Scientist: The target is a DUF3617 family protein from Caulobacteraceae, possibly just one domain: MRAAVLLLPLLLLAACDGKASAAKFRARQAAIDPPHLWSVEIVPAVAGVKPVTVCADSRIAKGLARPAVTAGDAFCRPMGKEVVSGGTRIQRCDLNGETWVTTAAVTGDLTRDFTAVQSATPVSGAQGYRQARRYQRLGDCPEGWNVGDSTDQQGRKVKGQSGLLAMIAG

The starting binder is a nanobody: QVQLQESGGGLVQPGGSLRLSCAASGSISSTSVWGWYRQAPGKQREPVAISLSAVSTDYAEPVKGRFTISRDNAQNKVYLQMNSLKPEDTAVYYCWLKRPGSTSASWGQGTQVTVSS

The two are predicted to dock like this:
Amino acid sequence: MRAAVLLLPLLLLAACDGKASAAKFRARQAAIDPPHLWSVEIVPAVAGVKPVTVCADSRIAKGLARPAVTAGDAFCRPMGKEVVSGGTRIQRCDLNGETWVTTAAVTGDLTRDFTAVQSATPVSGAQGYRQARRYQRLGDCPEGWNVGDSTDQQGRKVKGQSGLLAMIAG
Amino acid sequence: QVQLQESGGGLVQPGGSLRLSCAASGSISSTSVWGWYRQAPGKQREPVAISLSAVSTDYAEPVKGRFTISRDNAQNKVYLQMNSLKPEDTAVYYCWLKRPGSTSASWGQGTQVTVSS
């Protein structure tokens, strides 16, 4: 009975503390690094493809300005150091044993309204990939949204950046 | 589509030097990526050198220390200085260019380099 009483309070405190601690951590992070709602759209506009939104803190917003090393929607493993010249980032990468060269140029106001143009070209001379995206800060994230939440093409809230990924895939 | 024209190939003895040039048919941004590739008889085309910027270059292992890629953005040219040439360097050498924003690369027509006694 004495050992069972001690174990029961510890188990209850751990469960409650875990959820309460996560909520307190998120609140502290939002106070230090307030997230904003960003719209993301493919430019020029594509018929039937709507902008999506993402709730981004400064880390996510900075990542939007530094596109991942991809060829289309496939990850391309970086080779060597990235070269940065002005607003342009240049990277060699490996995709399925083939070398690709990626170039990403970012223009505009990185805190409010900017455009990223990414292209990737296989060294072989086969057809590569290009996409331009415009990012606009809209204001506060909606009530009940967590950092990383986004919308899909129907405007429904989805967890994480899967709304952005679905827009890329069509 | 940018057109590329190589020049400077030829016959040279082992231990000799050649300088290849490649001219582009238009204005080329400093953020363009240039490369040199080669294809020996009966072999697949292989990388030789790449210039990601005026100061960022890389080389295939067999040519490190012997070959130097350089660029002249004002003249829209890239060069390959080839020193200490060996018979295994015999190949058609191709210039390669990716412009920022492009989805395809440009290839030159090639220039023959023959290293023989």

With both numbered sequentially, how does it sit?

Colleague: Every structure and binding effect here is computed, not measured. The binder's CDR3 lies along target strand residues Val101, Ser119 and Thr121 and the loop from Val123 to Gly128. CDR2 covers target Val83, Ile90 and Arg92, with binder Asp58 forming a salt bridge to that arginine.

Scientist: Take this as the baseline. How does affinity compare with Lys98Leu and Thr103Phe in CDR3?

Colleague: Predicted affinity is much lower. Binder Lys98 hydrogen-bonds to target Ser119 and Thr121, and binder Thr103 to target Gln127. Neither replacement side chain can do that, but the variant has no reliable placement, so the cause is unclear.

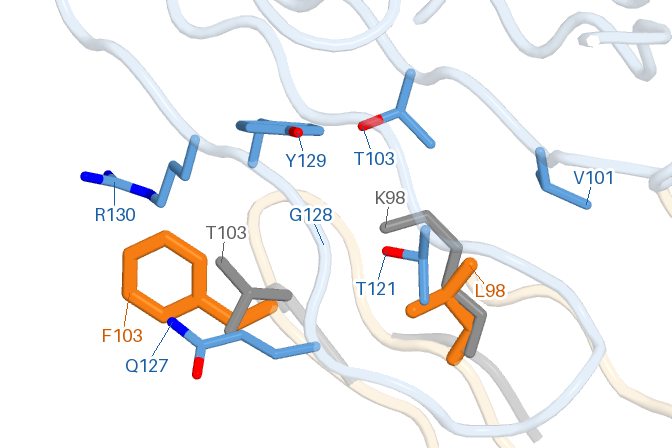
Lys98Leu and Thr103Phe, old side chains gray and new orange, with target residues including Thr121 and Gln127 in blue. Dashes in these pictures mark polar contacts in a single prediction; only those that persist from model to model count as bonds in the text.

Scientist: Does Thr31Ser in CDR1, with Ser104Thr in CDR3, retain, exceed or fall short of baseline binding?

Colleague: It exceeds it in the prediction and becomes the baseline. Ser31 keeps the contact with target Thr88 and adds a hydrogen bond to the backbone of target Ser85. Binder residue 104, which only grazed target Thr121, now rests against Gln127. Either could help.

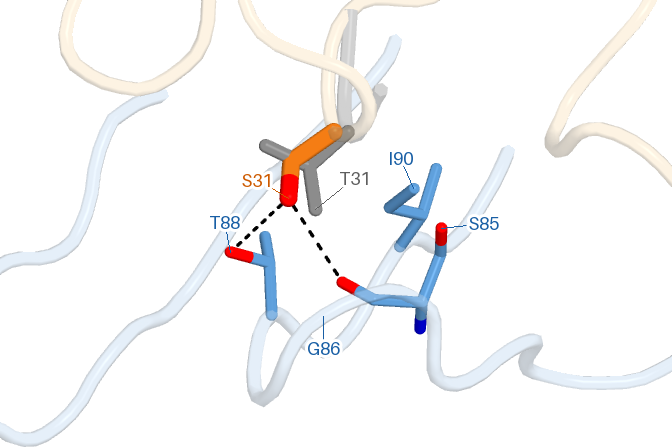
Thr31Ser beside target Ser85 and Thr88.

Scientist: Do Lys98Leu and Gly101Phe in CDR3 improve the fit?

Colleague: Yes, predicted binding improves, and both carry forward. Leu98 gives up lysine's hydrogen bonds but stays against target Val101 and Thr121. Binder Gly101 offered backbone hydrogen bonds to target Ser119 and Arg130; Phe101 instead spreads over target Thr88, Thr103, Ala104, Ala105 and Val117. Burying these small side chains plausibly outweighs the lost bonds. Leucine's presence also casts suspicion on Phe103 in the first trial, though the background differs.

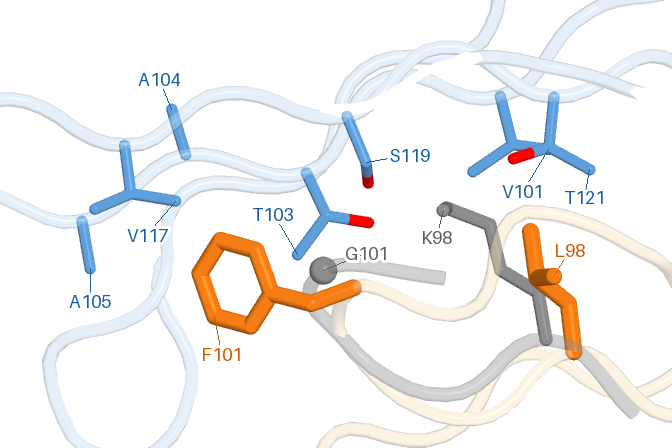
Gly101Phe and Lys98Leu with target Val101, Ala105, Val117 and Thr121.

Scientist: Does the binder attach better after Trp96Asp and Phe101Trp in CDR3?

Colleague: No, it is predicted to attach far less well, with no dependable pose. Binder Trp96 covers target Val123, a nonpolar contact ill suited to charged aspartate. Tryptophan may also be too large for Phe101's patch.

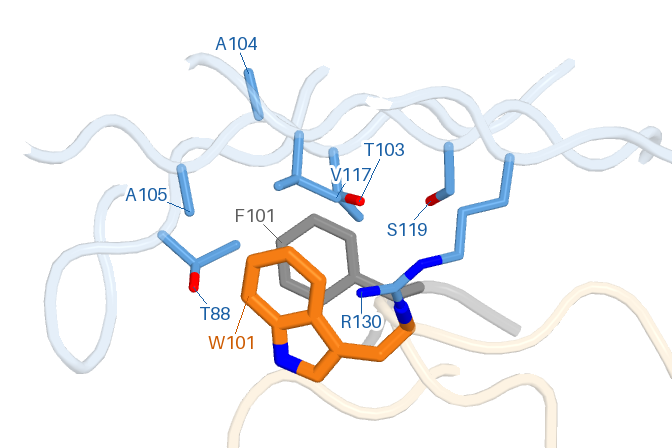
Phe101Trp near target Thr103, Ala105 and Val117.

Scientist: Tighter or looser after Pro100Ile and Ser102Thr, also in CDR3?

Colleague: Much looser, as modelled, and the placement is uncertain. Binder Pro100 only brushes target Thr103, and Ser102 bonds to target Thr121 through its backbone. Those contacts explain little; losing proline's rigidity or adding branched side chains may reshape the loop.

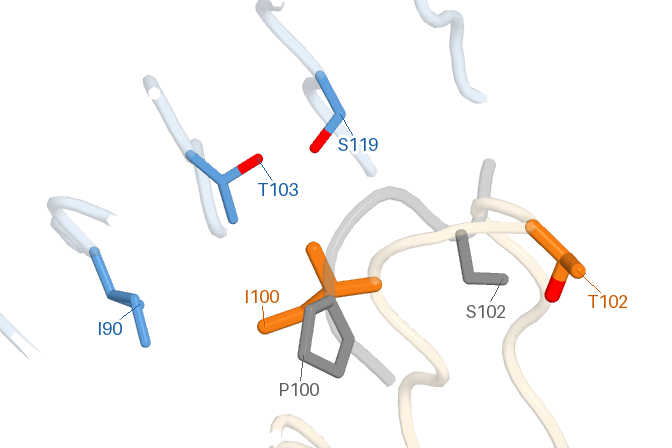
Pro100Ile and Ser102Thr near target Ile90, Thr103 and Ser119.

Scientist: How does affinity compare with Leu98Trp and Thr103Val?

Colleague: It is expected to be far lower, and no convincing pose emerges. Tryptophan may crowd the space Leu98 fills against target Val101 and Thr121. Valine lacks the hydroxyl that binder Thr103 offers target Gln127, but the effects can't be separated.

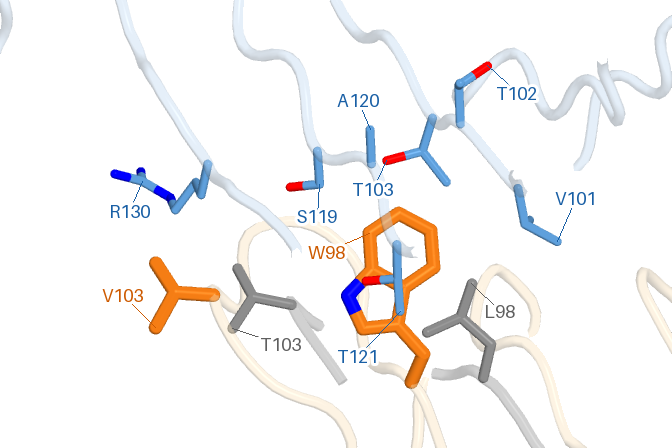
Leu98Trp and Thr103Val near target Val101, Thr121 and Arg130.

Scientist: Does Leu98Ile with Thr103Leu hold, beat or miss baseline binding?

Colleague: It beats it in the prediction and is the new baseline. Ile98 keeps target Val101 and Thr121 and also reaches Val123. Leu103 loses the hydrogen bond to target Gln127 but lies against Gln127, Tyr129 and Arg130, keeping the backbone bond to Gly128. So that hydroxyl is dispensable here, and nonpolar shape may matter more. Binder Phe101 also gains a backbone bond to target Thr103, although contacts from Phe101 to target Thr88 and binder Thr104 to target Gln127 disappear.

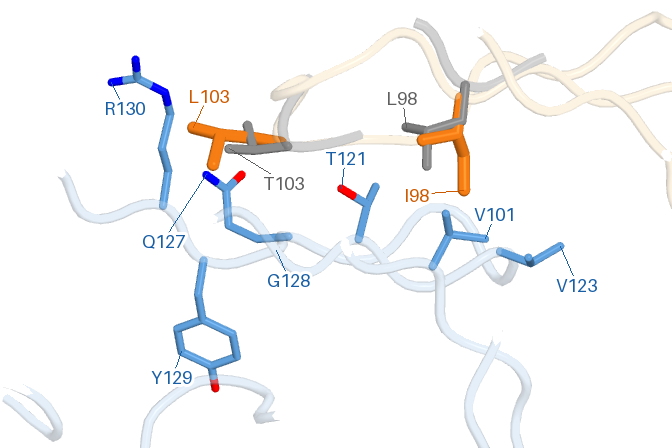
Leu98Ile and Thr103Leu with target Val123, Gln127, Tyr129 and Arg130.

Scientist: Is complementarity improved by Leu52Ser in CDR2 and Pro100Val in CDR3?

Colleague: No, computed binding worsens sharply, without a trustworthy pose. Binder Leu52 covers target Val83 and Ile90, which small, polar serine would probably leave exposed. Replacing Pro100, despite its light contact, may again disturb the loop.

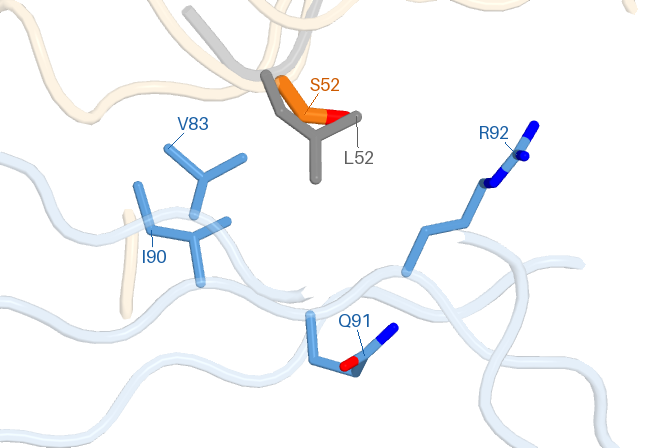
Leu52Ser, laid onto the earlier design's pose, near target Val83 and Ile90.

Scientist: Does it attach better with Ile50Gln in CDR2 and Ser102Tyr in CDR3?

Colleague: No, predicted attachment is much weaker. Binder Ile50 rests against target Arg92, whereas Gln50 only skims Arg92 and Thr99, perhaps depriving arginine's hydrocarbon stem of a nonpolar partner. Tyr102 keeps the backbone bond to target Thr121, and its ring adds no evident contact.

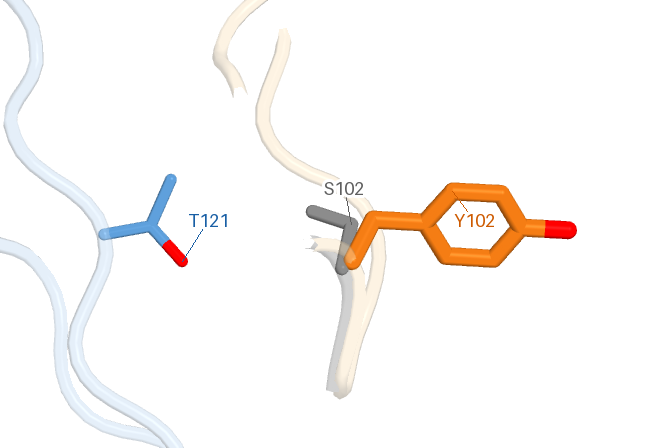
Ser102Tyr beside target Thr121.

Scientist: Tighter or looser with Leu52Val in CDR2 and Ala105Thr in CDR3?

Colleague: Far looser by prediction, with no settled pose. Valine is nonpolar but may be too short to span target Val83 and Ile90. Binder Ala105 sits against target Val123, where threonine may be too bulky or polar.

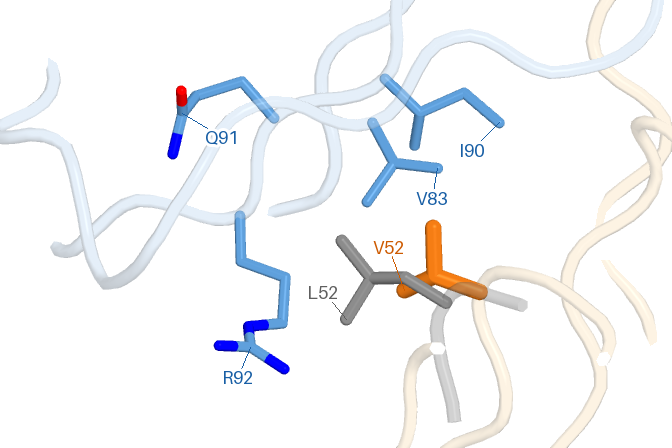
Leu52Val near target Val83 and Ile90.

Scientist: What happens to affinity with Ser30Val in CDR1 and Ser53Ala in CDR2?

Colleague: Predicted affinity is roughly unchanged, so the baseline stays. Binder residue 30 grazes target Ser85 either way, and residue 53 trades a faint touch on target Val83 for faint ones on Ser85 and Ile90. Elsewhere, binder Val55 gains target Val83, while Leu52 loses target Ile90 and Leu103 loses target Gln127. The edited positions seem peripheral.

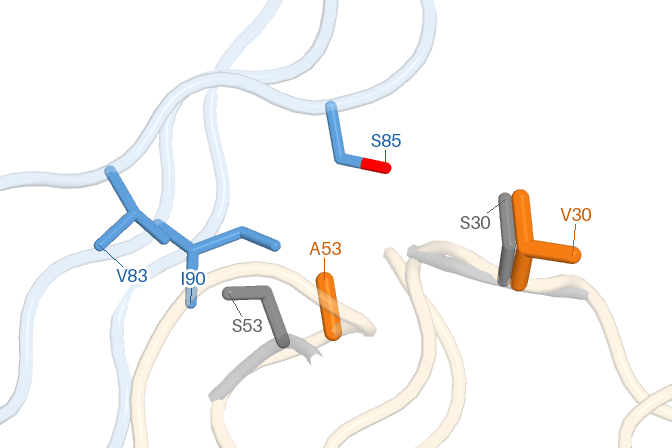
Ser30Val and Ser53Ala near target Val83, Ser85 and Ile90.

Scientist: Does Val33Thr in CDR1, with Leu52Thr in CDR2, retain baseline binding?

Colleague: It falls far short in the prediction and can't be placed reliably. Binder Val33 meets target Val101, and Leu52 meets target Val83 and Ile90. Both edits put hydroxyls against nonpolar surfaces, probably shedding water without gaining a bonding partner.

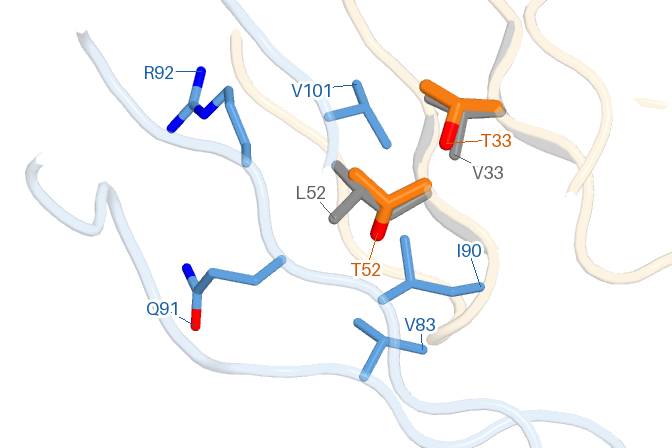
Val33Thr and Leu52Thr, laid onto the earlier design's pose, near target Val83, Ile90 and Val101.

Scientist: Do Ile50Gly and Asp58Ser in CDR2 improve the fit?

Colleague: No, modelled binding is much worse and the pose unresolved. Both original residues hold target Arg92. Glycine removes the side chain that lay against it, and serine removes the complementary charge.

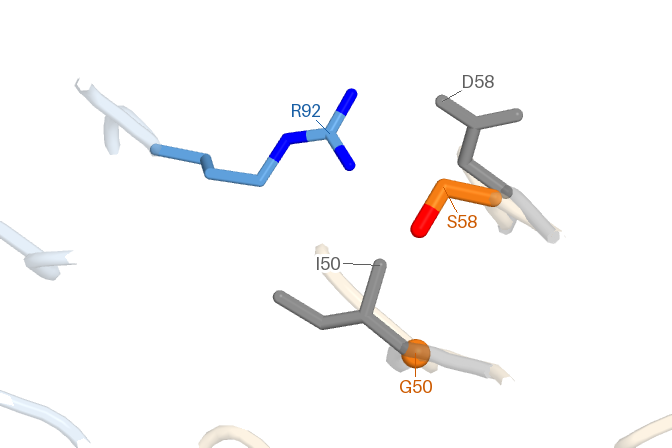
Ile50Gly and Asp58Ser, laid onto the earlier design's pose, beside target Arg92.

Scientist: Does it attach better after Ser53Asn and Asp58Asn in CDR2?

Colleague: No, it is expected to attach far less well, with no credible placement. Asparagine resembles Asp58 in shape but cannot form the salt bridge to target Arg92. That seems the likelier cause, since binder Ser53 hardly reaches target Val83, though a larger residue there could interfere.

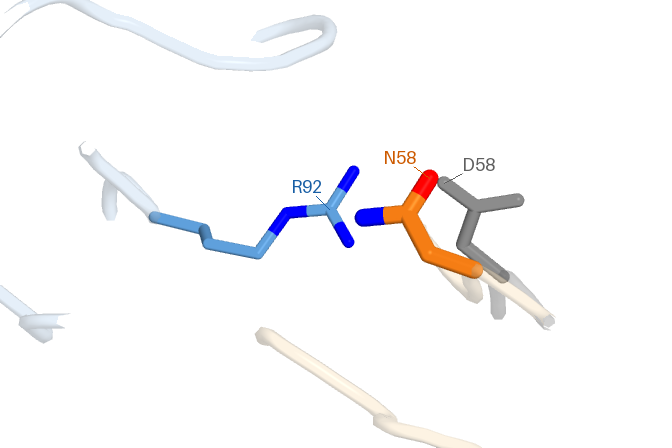
Asp58Asn, laid onto the earlier design's pose, beside target Arg92.

Scientist: Tighter or looser after Asp58Gln in CDR2 and Ser102Tyr in CDR3?

Colleague: Much looser, as predicted. Gln58 hydrogen-bonds to target Arg92 in place of the salt bridge, and Tyr102 keeps its backbone bond to target Thr121. Binder Ser31 also loses a bond to target Ser85, and Val33 replaces Leu52 against target Ile90. Lost charge is a plausible cause, but tyrosine appears in both of its trials alongside a large drop.

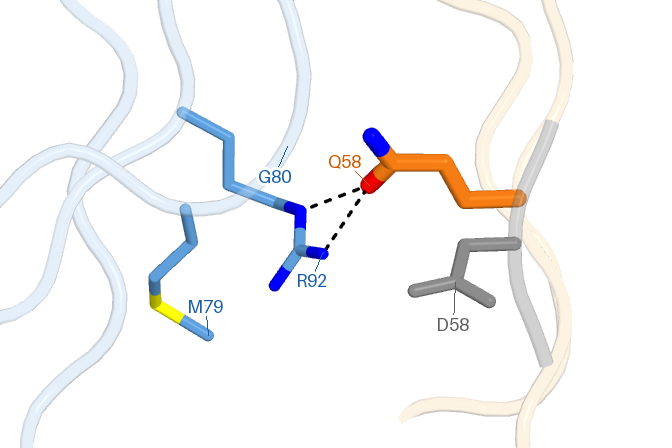
Asp58Gln with target Met79, Gly80 and Arg92.

Scientist: Which design is best overall?

Colleague: The one with Thr31Ser, Lys98Ile, Gly101Phe, Thr103Leu and Ser104Thr. It has a confident modelled interface and is predicted to bind far better than the start.

Its sequence is: QVQLQESGGGLVQPGGSLRLSCAASGSISSSSVWGWYRQAPGKQREPVAISLSAVSTDYAEPVKGRFTISRDNAQNKVYLQMNSLKPEDTAVYYCWLIRPFSLTASWGQGTQVTVSS

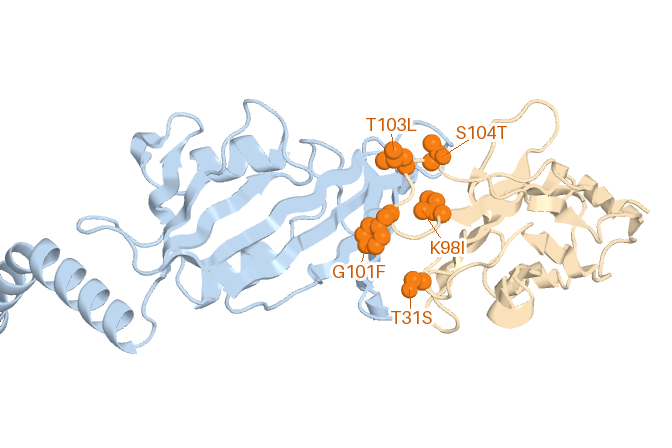
The final complex, target pale blue and binder pale orange, with side chains that differ from the start as orange spheres.

Scientist: What does this target want from a binder?

Colleague: Edits came in pairs, so individual preferences are inferences. The predictions favor well-sized nonpolar side chains in CDR3: Ile98 against target Val101, Thr121 and Val123, Phe101 over the patch around target Ala105 and Val117, and Leu103 beside target Tyr129. Binder Tyr37, Trp96, Ala105 and Trp107 surround target Val123.

They also favor keeping binder Val33 on target Val101, Leu52 across target Val83 and Ile90, Ile50 and negatively charged Asp58 at target Arg92, and Ser31 bonding to target Ser85. Binder positions 30 and 53 tolerate modest changes.

They disfavor variants that neutralize binder Asp58, shorten Leu52, put polar groups on the nonpolar contacts, replace Pro100, enlarge Ser102, or bring tryptophan to 98 or 101.